# Side-chain requirements for a minibinder against a DUF2505 domain-containing protein

The site on this DUF2505 domain-containing protein from Nevskiaceae posed a problem of mixed chemistry. Methionine, proline, valine and phenylalanine side chains lay alongside charged residues and accessible backbone, so a binder had to cover nonpolar surface without stranding polar groups away from water.

Target sequence: MTKHPMKTRYPAPAATVLRMLTDRDFHARKLEKLGLPKYEILDHAFDGQQFRIRIERRVPVTMPGGKKAGETTVINEEHWNLAERKGVVKVETKGMPLQMSCDSSIAEDGDGCVVTLDWSIEAKIPVVGGQFEKFVVNDIESRAADETRVALELLEDYR

Starting minibinder, 85 residues: SKKITEKDRKKAKKKLKELRKEIREVQIRIKKQTFKKDPANYRELKEILRILKRLRKRFKDDDEIADRIQGLISLVLFVIDAIFN

The predicted pose of the binder on its target:
């Protein structure tokens, strides 16, 4: 099991960021702007306090060194509790002995807010499980700048 | 073009279970060896990979089986890279 904390500051109040994060269309637009158009929203619900979305994606498998090794199916299930300002993402990569989840929280910070992401990654792979977990962490980190950039662009529609 | 029968799917699932066991056995053998980079283990993993890639081509239109095959391909490739590169 590898644990990996990350933080991102948004130049907007927590309520504004949560309004974006609990909008179904934001999740679709984010994927499109990240160049990941092969997705399907399998389920979503929002009652003003509890948000749930479940998204299936077809993604390329990229090995260390950038070599492509095919495509796989990834299912993301994301929940937010607006009263607590806490979320959970669970990521299933089909066919892989890999369990990934992220506990999220949002706190006000001056005229903006900070989103804290606490990743948990477990690969049940003999001999190389820990090394695979580190590879997954590096992959998450390598994508973080693009994900933040796209989220900031889309945030302007929620102000 | 070619239709995949339920008999073909059943055979493929059985073969994938066998290959997963073979991959695990190779990994356990590598853990126990003094010389980790034994070429015989590398050749065995490459053979398993070749079989998996052939199965992937055959079952490309079967999402369940294709995902299982891709998972094993990714595993074998990672093991080869982590141990032998």
């Amino acid at each position: 099991m590898t644990k990996h904390p990350m933080k991102t500051r948004y130049p907007a109040p927590a309520a504004t960021v949560l309004r974006m994060l609990t909008d179904r269309d934001f999740h679709a637009r984010k994927l499109e702007k990240l160049g990941l158009p092969k997705y399907e929203i399998l389920d979503h619900a929002f009652d003003g306090q509890q948000f749930r979305i479940r998204i299936e994606r077809r993604v390329p498998v990229t090995m260390p060194g950038g070599k492509k090794a095919g495509e796989t199916t990834v299912i993301n299930e994301e929940h937010w509790n607006l009263a607590e300002r806490k979320g959970v993402v669970k990521v299933e990569t089909k066919g892989m002995p890999l369990q990934m989840s992220c506990d999220s929280s949002i706190a006000e910070d001056g005229d903006g807010c900070v989103v804290t992401l606490d990743w948990s990654i477990e690969a049940k792979i003999p001999v190389v499980g820990g090394q695979f977990e580190k590879f997954v962490v590096n992959d998450i980190e390598s994508r973080a700048a693009d994900e933040t950039r796209v989220a900031l662009e889309l945030l302007e529609d929620y102000r | 073009s070619k239709k995949i029968t339920e008999k073909d799917r059943k055979k493929a699932k059985k073969k994938l279970k066998e290959l997963r066991k073979e991959i695990r056995e190779v990994q356990i053998r590598i853990k126990k060896q003094t010389f980790k980079k034994d070429p015989a283990n590398y050749r065995e993993l490459k053979e398993i990979l070749r079989i998996l890639k052939r199965l992937r081509k055959r079952f490309k239109d079967d999402d369940e089986i294709a995902d299982r095959i891709q998972g094993l391909i990714s595993l074998v490739l990672f093991v080869i890279d982590a141990i032998f590169n």

All structures and outcomes described here were computed, and none rested on a binding measurement. Each mutant was made from the reference, meaning the best design up to that point, and compared with it. All replacements were in the binder.

## 1. p.Gln70Glu

The replacement p.Gln70Glu, in helix 3, was disfavored by the calculation. Gln70 had hydrogen-bonded to the backbone of target Ala69 and rested against Gly70, Glu71 and Thr72, whereas the mutant could not be placed reliably. Losing the amide donor, or bringing negative charge near target Glu71, may have been responsible.

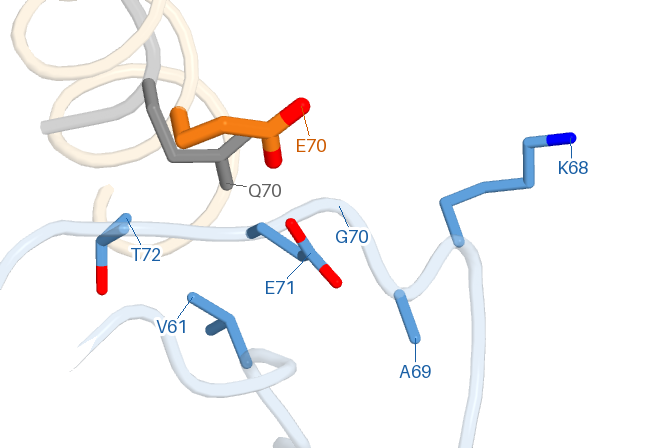
Binder p.Gln70Glu near target Ala69 to Thr72, with the old side chain gray, the new one orange and target residues blue. Here and below, any dashes link polar atoms that lie close in one sampled model; the discussion ignores those that don't recur across predictions.

## 2. p.Leu77Phe and p.Val79Ala

With p.Leu77Phe and p.Val79Ala in helix 3, computed binding went down. Leu77 had lain against target Met63, while Val79 only grazed target Val128. No dependable complex emerged, and the effects of enlarging one side chain and trimming the other could not be separated.

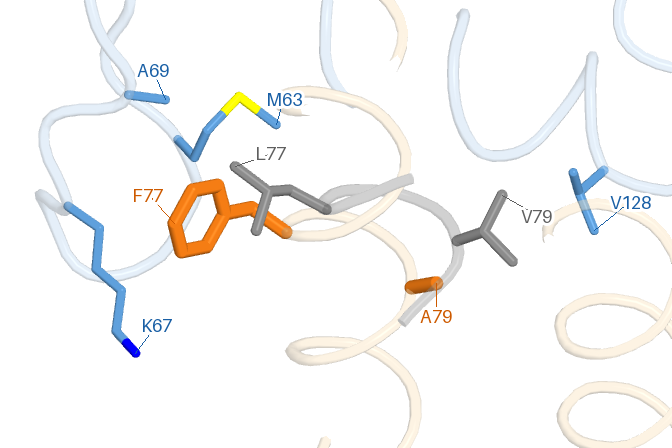
Binder p.Leu77Phe and p.Val79Ala with target Met63, Lys67, Ala69 and Val128.

## 3. p.Leu77Phe and p.Phe78Leu

Combining p.Leu77Phe with p.Phe78Leu gave a mutant far inferior by the score. Phe78 had occupied a largely nonpolar patch of target Met63, Pro64, Val128, Gln131, Phe132 and Phe135. The new arrangement was uncertain, but the steeper fall than in mutant 2 suggested that leucine substituted poorly for this ring.

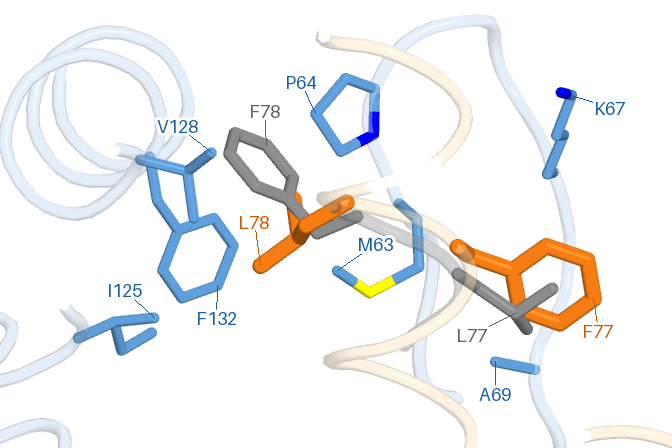
Binder p.Leu77Phe and p.Phe78Leu with target Met63, Pro64, Val128 and Phe132.

## 4. p.Ile73Leu and p.Val79Trp

The modelled interaction got weaker with p.Ile73Leu and p.Val79Trp. These helix 3 positions had only brushed target Ala69 and Val128, respectively, and the mutant lacked a trustworthy binding geometry. Such marginal contacts did not explain the loss.

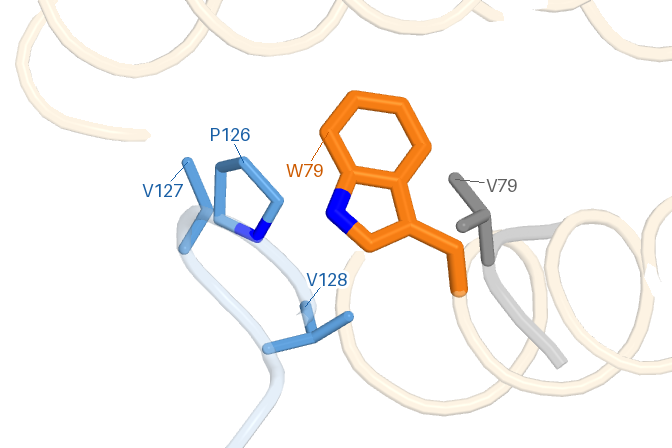
Binder p.Val79Trp beside target Pro126, Val127 and Val128.

## 5. p.Ser74Thr

Computed binding went up with p.Ser74Thr, and this mutant became the reference. Serine in helix 3 had scarcely reached target Val61, Met63 and Met96, but threonine settled against Val61 and Met96. Its extra methyl group probably filled nonpolar space, outweighing looser contact between binder Arg24 and target Pro126.

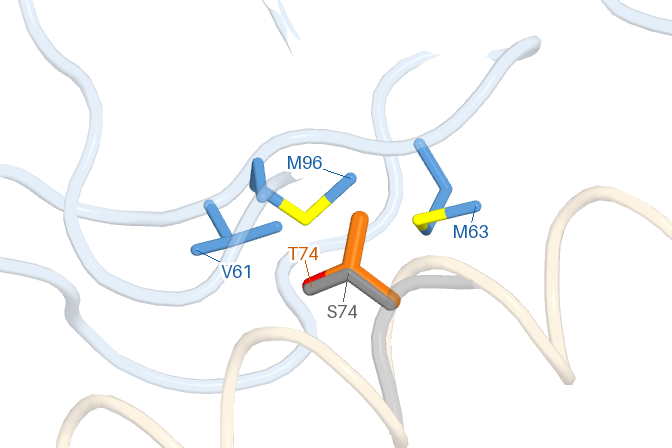
Binder p.Ser74Thr with target Val61, Met63 and Met96.

## 6. p.Arg24Asp and p.Asp63Arg

The charge reversals p.Arg24Asp and p.Asp63Arg were together strongly favored by the calculation, and both were kept. In helix 1, Asp24 pressed against target Pro126, which arginine had only skimmed. In helix 3, Asp63 had lacked a steady partner, whereas Arg63 formed a salt bridge with target Glu56 and lay against target Arg58 despite their like charges.

Binder Arg20 also gained contact with target Pro97 and a hydrogen bond to the Lys124 backbone. Binder Ile28 reached target Pro126, while binder Gln27 lost its hydrogen bond to that proline's backbone. Neither replacement could be credited alone.

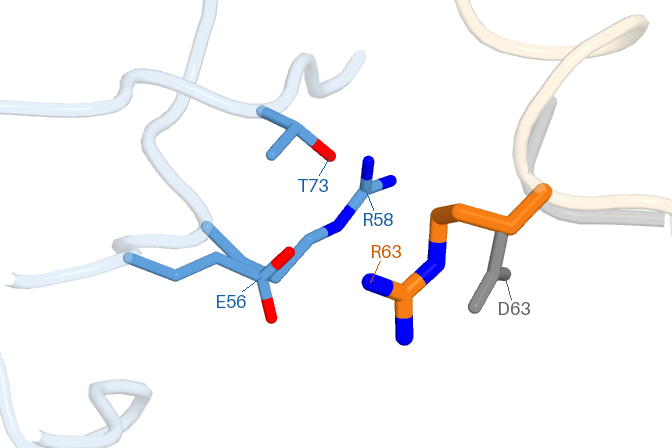
Binder p.Asp63Arg with target Glu56, Arg58 and Thr73.

## 7. p.Ala82Gln

The p.Ala82Gln mutant was superior by the score and became the reference. Near the end of helix 3, alanine had touched target Val128, while glutamine met target Gln131 instead. A longer, polar side chain plausibly suited this edge of the nonpolar patch.

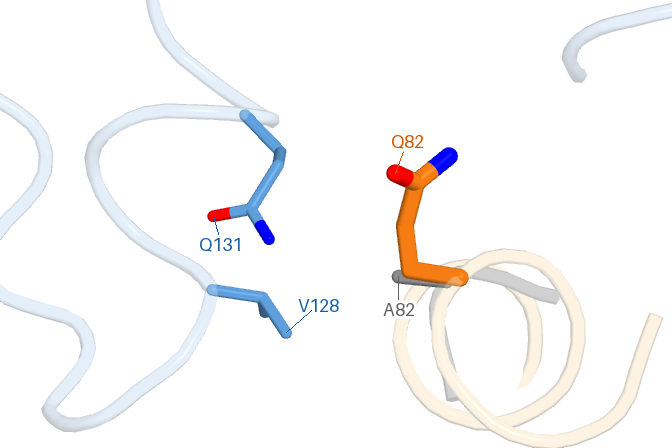
Binder p.Ala82Gln with target Val128 and Gln131.

## 8. p.Ile83Leu

Computed binding was essentially unchanged by p.Ile83Leu, which was not retained. Both isomers rested on target Val128, suggesting that branching mattered little at this end of helix 3.

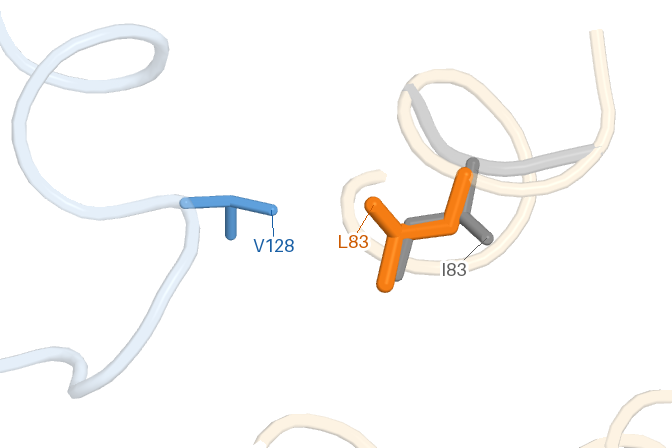
Binder p.Ile83Leu beside target Val128.

## 9. p.Gln27Arg and p.Arg63Trp

Introducing p.Gln27Arg and p.Arg63Trp made the modelled interaction much weaker. In the reference, Gln27 of helix 1 touched target Pro126 and Val127 and hydrogen-bonded to the backbone of Val127 and Val128. Binder Arg63 lay against target Arg58, by now without the Glu56 salt bridge. The mutant had no reliable placement, and either bulkier residue might have disrupted these contacts.

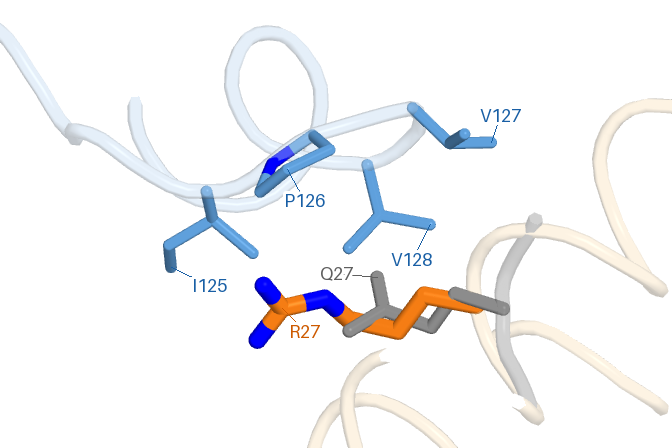
Binder p.Gln27Arg beside the target loop from Ile125 to Val128.

## 10. p.Arg63Gln and p.Leu75Tyr

The calculation strongly disfavored p.Arg63Gln with p.Leu75Tyr. Gln63 only grazed target Arg58 and Thr73, giving up arginine's closer contact with Arg58. Further along helix 3, tyrosine met target Ile125 as leucine had. Lost packing at position 63 or a poorly accommodated phenol at 75 could have contributed.

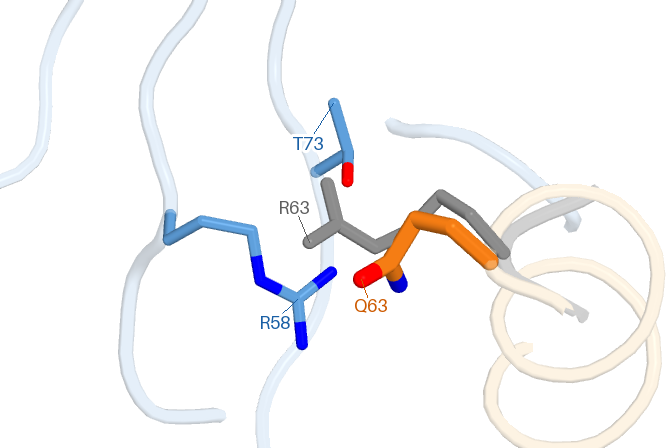
Binder p.Arg63Gln with target Arg58 and Thr73.

## 11. p.Phe78Lys

With p.Phe78Lys alone, computed binding went down sharply. The ring had been surrounded by target residues including Met63, Val128, Phe132 and Phe135, and no convincing complex was obtained with lysine. Burying a charge in place of an aromatic surface was probably costly.

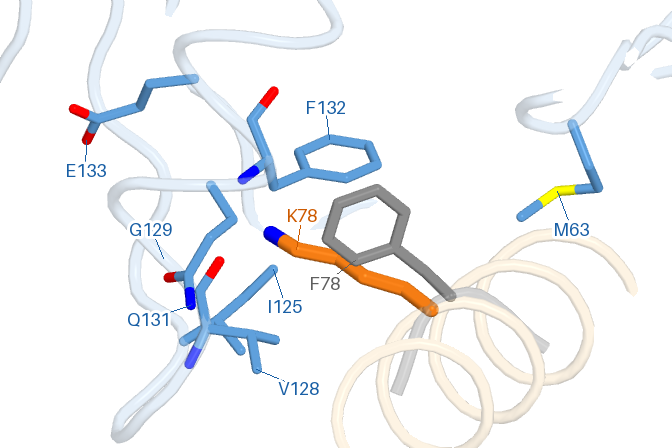
Binder p.Phe78Lys, overlaid on the earlier design's pose, with target Met63, Val128, Gln131 and Phe132.

## 12. p.Asp67Leu

The p.Asp67Leu mutant proved inferior by the score. Asp67, in helix 3, had formed a salt bridge with target Arg58, hydrogen-bonded to Thr73 and touched Lys94. Leucine lay against target Thr72, Thr73 and Lys94, but this packing apparently did not repay the lost polar bonds.

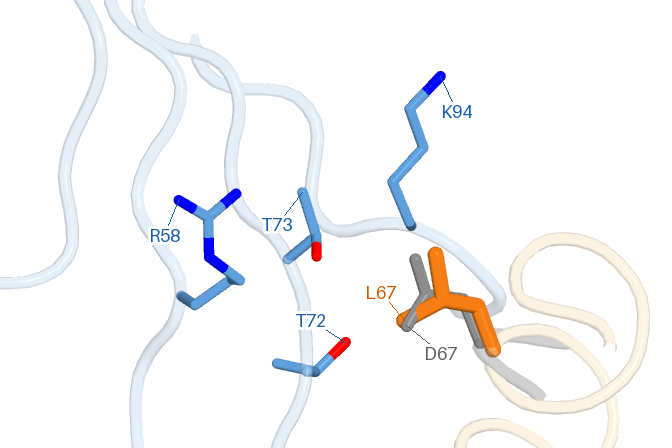
Binder p.Asp67Leu with target Arg58, Thr72, Thr73 and Lys94.

## 13. p.Arg63Leu and p.Leu75Arg

Together, p.Arg63Leu and p.Leu75Arg weakened the modelled interaction. Leu63 hardly reached target Arg58, while Arg75 preserved contact with target Ile125. Binder Arg20 and Asp24 lost their hold on target Pro97, Lys124 and Pro126. New hydrogen bonds from binder Gln27 and Asp67 to the target backbone, and contact between binder Phe35 and target Val127, seemingly did not compensate. The two replacements' shares remained unresolved.

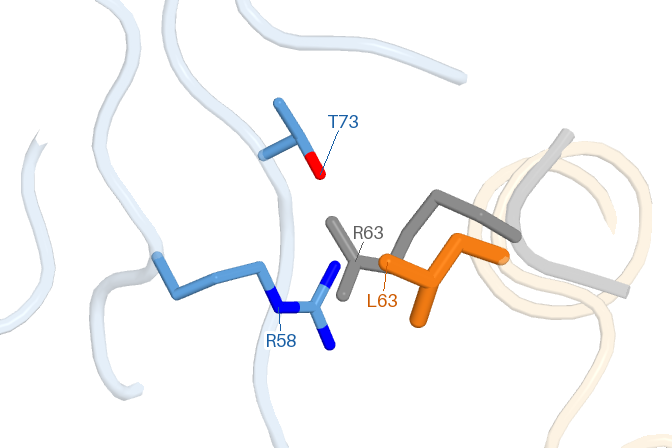
Binder p.Arg63Leu with target Arg58 and Thr73.

## 14. p.Thr74Val

The calculation was about indifferent to p.Thr74Val, so threonine stayed. Both side chains contacted target Val61, Met63 and Met96, while binder Gln70 shifted from target Gly70 to Glu71. The earlier gain over serine therefore probably reflected branched shape, with the hydroxyl dispensable.

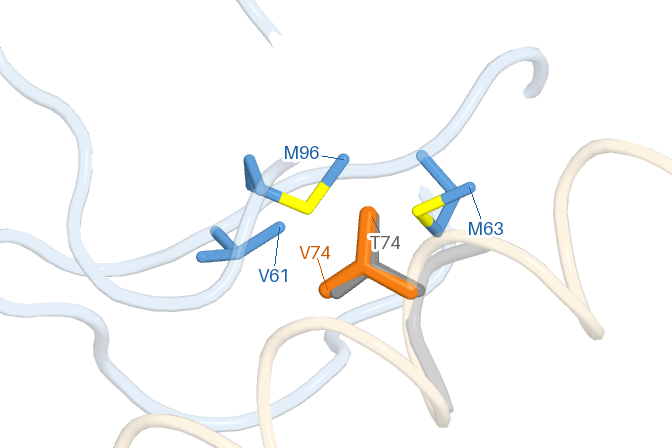
Binder p.Thr74Val with target Val61, Met63 and Met96.

## 15. p.Phe78Asn and p.Asp81Tyr

A mutant carrying p.Phe78Asn and p.Asp81Tyr was far inferior by the score. Phe78 had covered the patch around target Phe132, and Asp81 had rested on target Pro64; the new contacts could not be assigned reliably. Loss of the ring was a likely cause given mutant 11, although Tyr81 may have contributed.

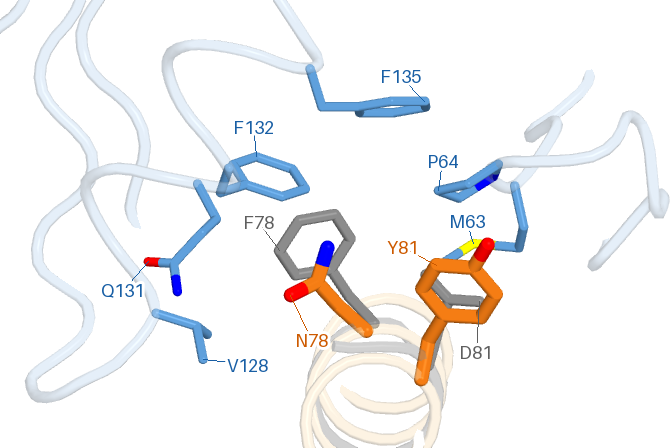
Binder p.Phe78Asn and p.Asp81Tyr, overlaid on the earlier design's pose, with target Met63, Pro64, Phe132 and Phe135.

## 16. p.Gly71Ile and p.Phe78Tyr

Computed binding fell steeply with p.Gly71Ile and p.Phe78Tyr. Gly71, in helix 3, had lightly touched target Gly95 and Met96, and the mutant's placement was uncertain. Isoleucine might have crowded that loop, or the tyrosine hydroxyl might have been unwelcome in the nonpolar patch that Phe78 had filled.

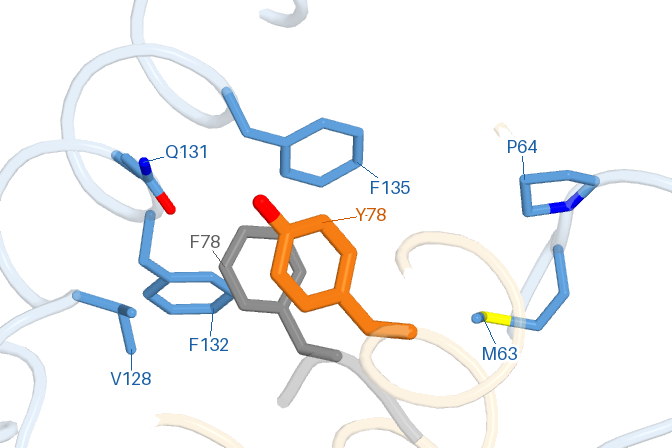
Binder p.Phe78Tyr with target Met63, Pro64, Phe132 and Phe135.

## 17. p.Thr34Gly and p.Leu75Ile

With p.Thr34Gly and p.Leu75Ile, the modelled interaction got stronger, and both were retained. Ile75 kept leucine's contact with target Ile125 and added Met96 and Pro97. Loop position 34 had no steady target partner before or after. Binder Phe35 and Thr74 gained target Val127 and Phe132, respectively, while binder Ile28 and Gln82 lost Pro126 and Gln131. Better nonpolar fit at 75 and a more flexible loop were both plausible explanations.

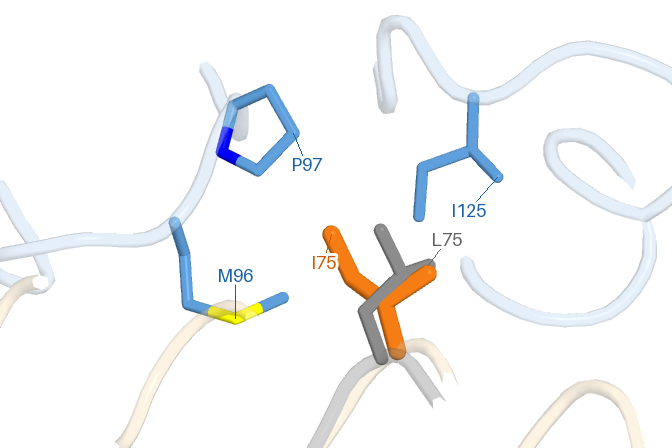
Binder p.Leu75Ile with target Met96, Pro97 and Ile125.

## What the predictions favored

Mutant 17 was the best design and far superior to the start by the score. It carried p.Arg24Asp, p.Thr34Gly, p.Asp63Arg, p.Ser74Thr, p.Leu75Ile and p.Ala82Gln.

Final sequence: SKKITEKDRKKAKKKLKELRKEIDEVQIRIKKQGFKKDPANYRELKEILRILKRLRKRFKDDREIADRIQGLITIVLFVIDQIFN

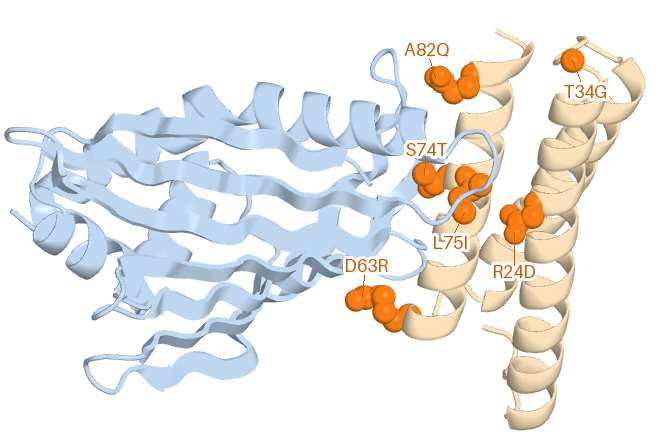
The final complex, with the target pale blue, the binder pale orange and side chains differing from the start as orange spheres.

Helix 3 carried most of the predicted interface. The calculations favored phenylalanine at binder position 78, facing target Met63, Phe132 and Phe135, and a small branched residue, threonine or valine, at 74 against target Val61 and Met96. Binder Ile75 and Leu77 extended this nonpolar face, position 83 accepted isoleucine or leucine, and glutamine was preferred to alanine at 82, although its contact did not persist.

Along the target strands, the predictions favored binder Asp67 opposite target Arg58 and Thr73, and a neutral amide at binder position 70 for the backbone of target Ala69. Binder Arg63 and Asp24 were favored as a pair, though the final contacts did not explain arginine's role beside a like charge. Binder Arg20, Asp24, Gln27, Lys31 and Phe35 held the target loop from Lys124 to Val127.

The predictions argued against lysine at binder position 78, glutamate at 70 and leucine at 67. Every mutant that replaced Phe78, Leu77 or Arg63 was also disfavored, although most carried a second replacement that could have shared the blame.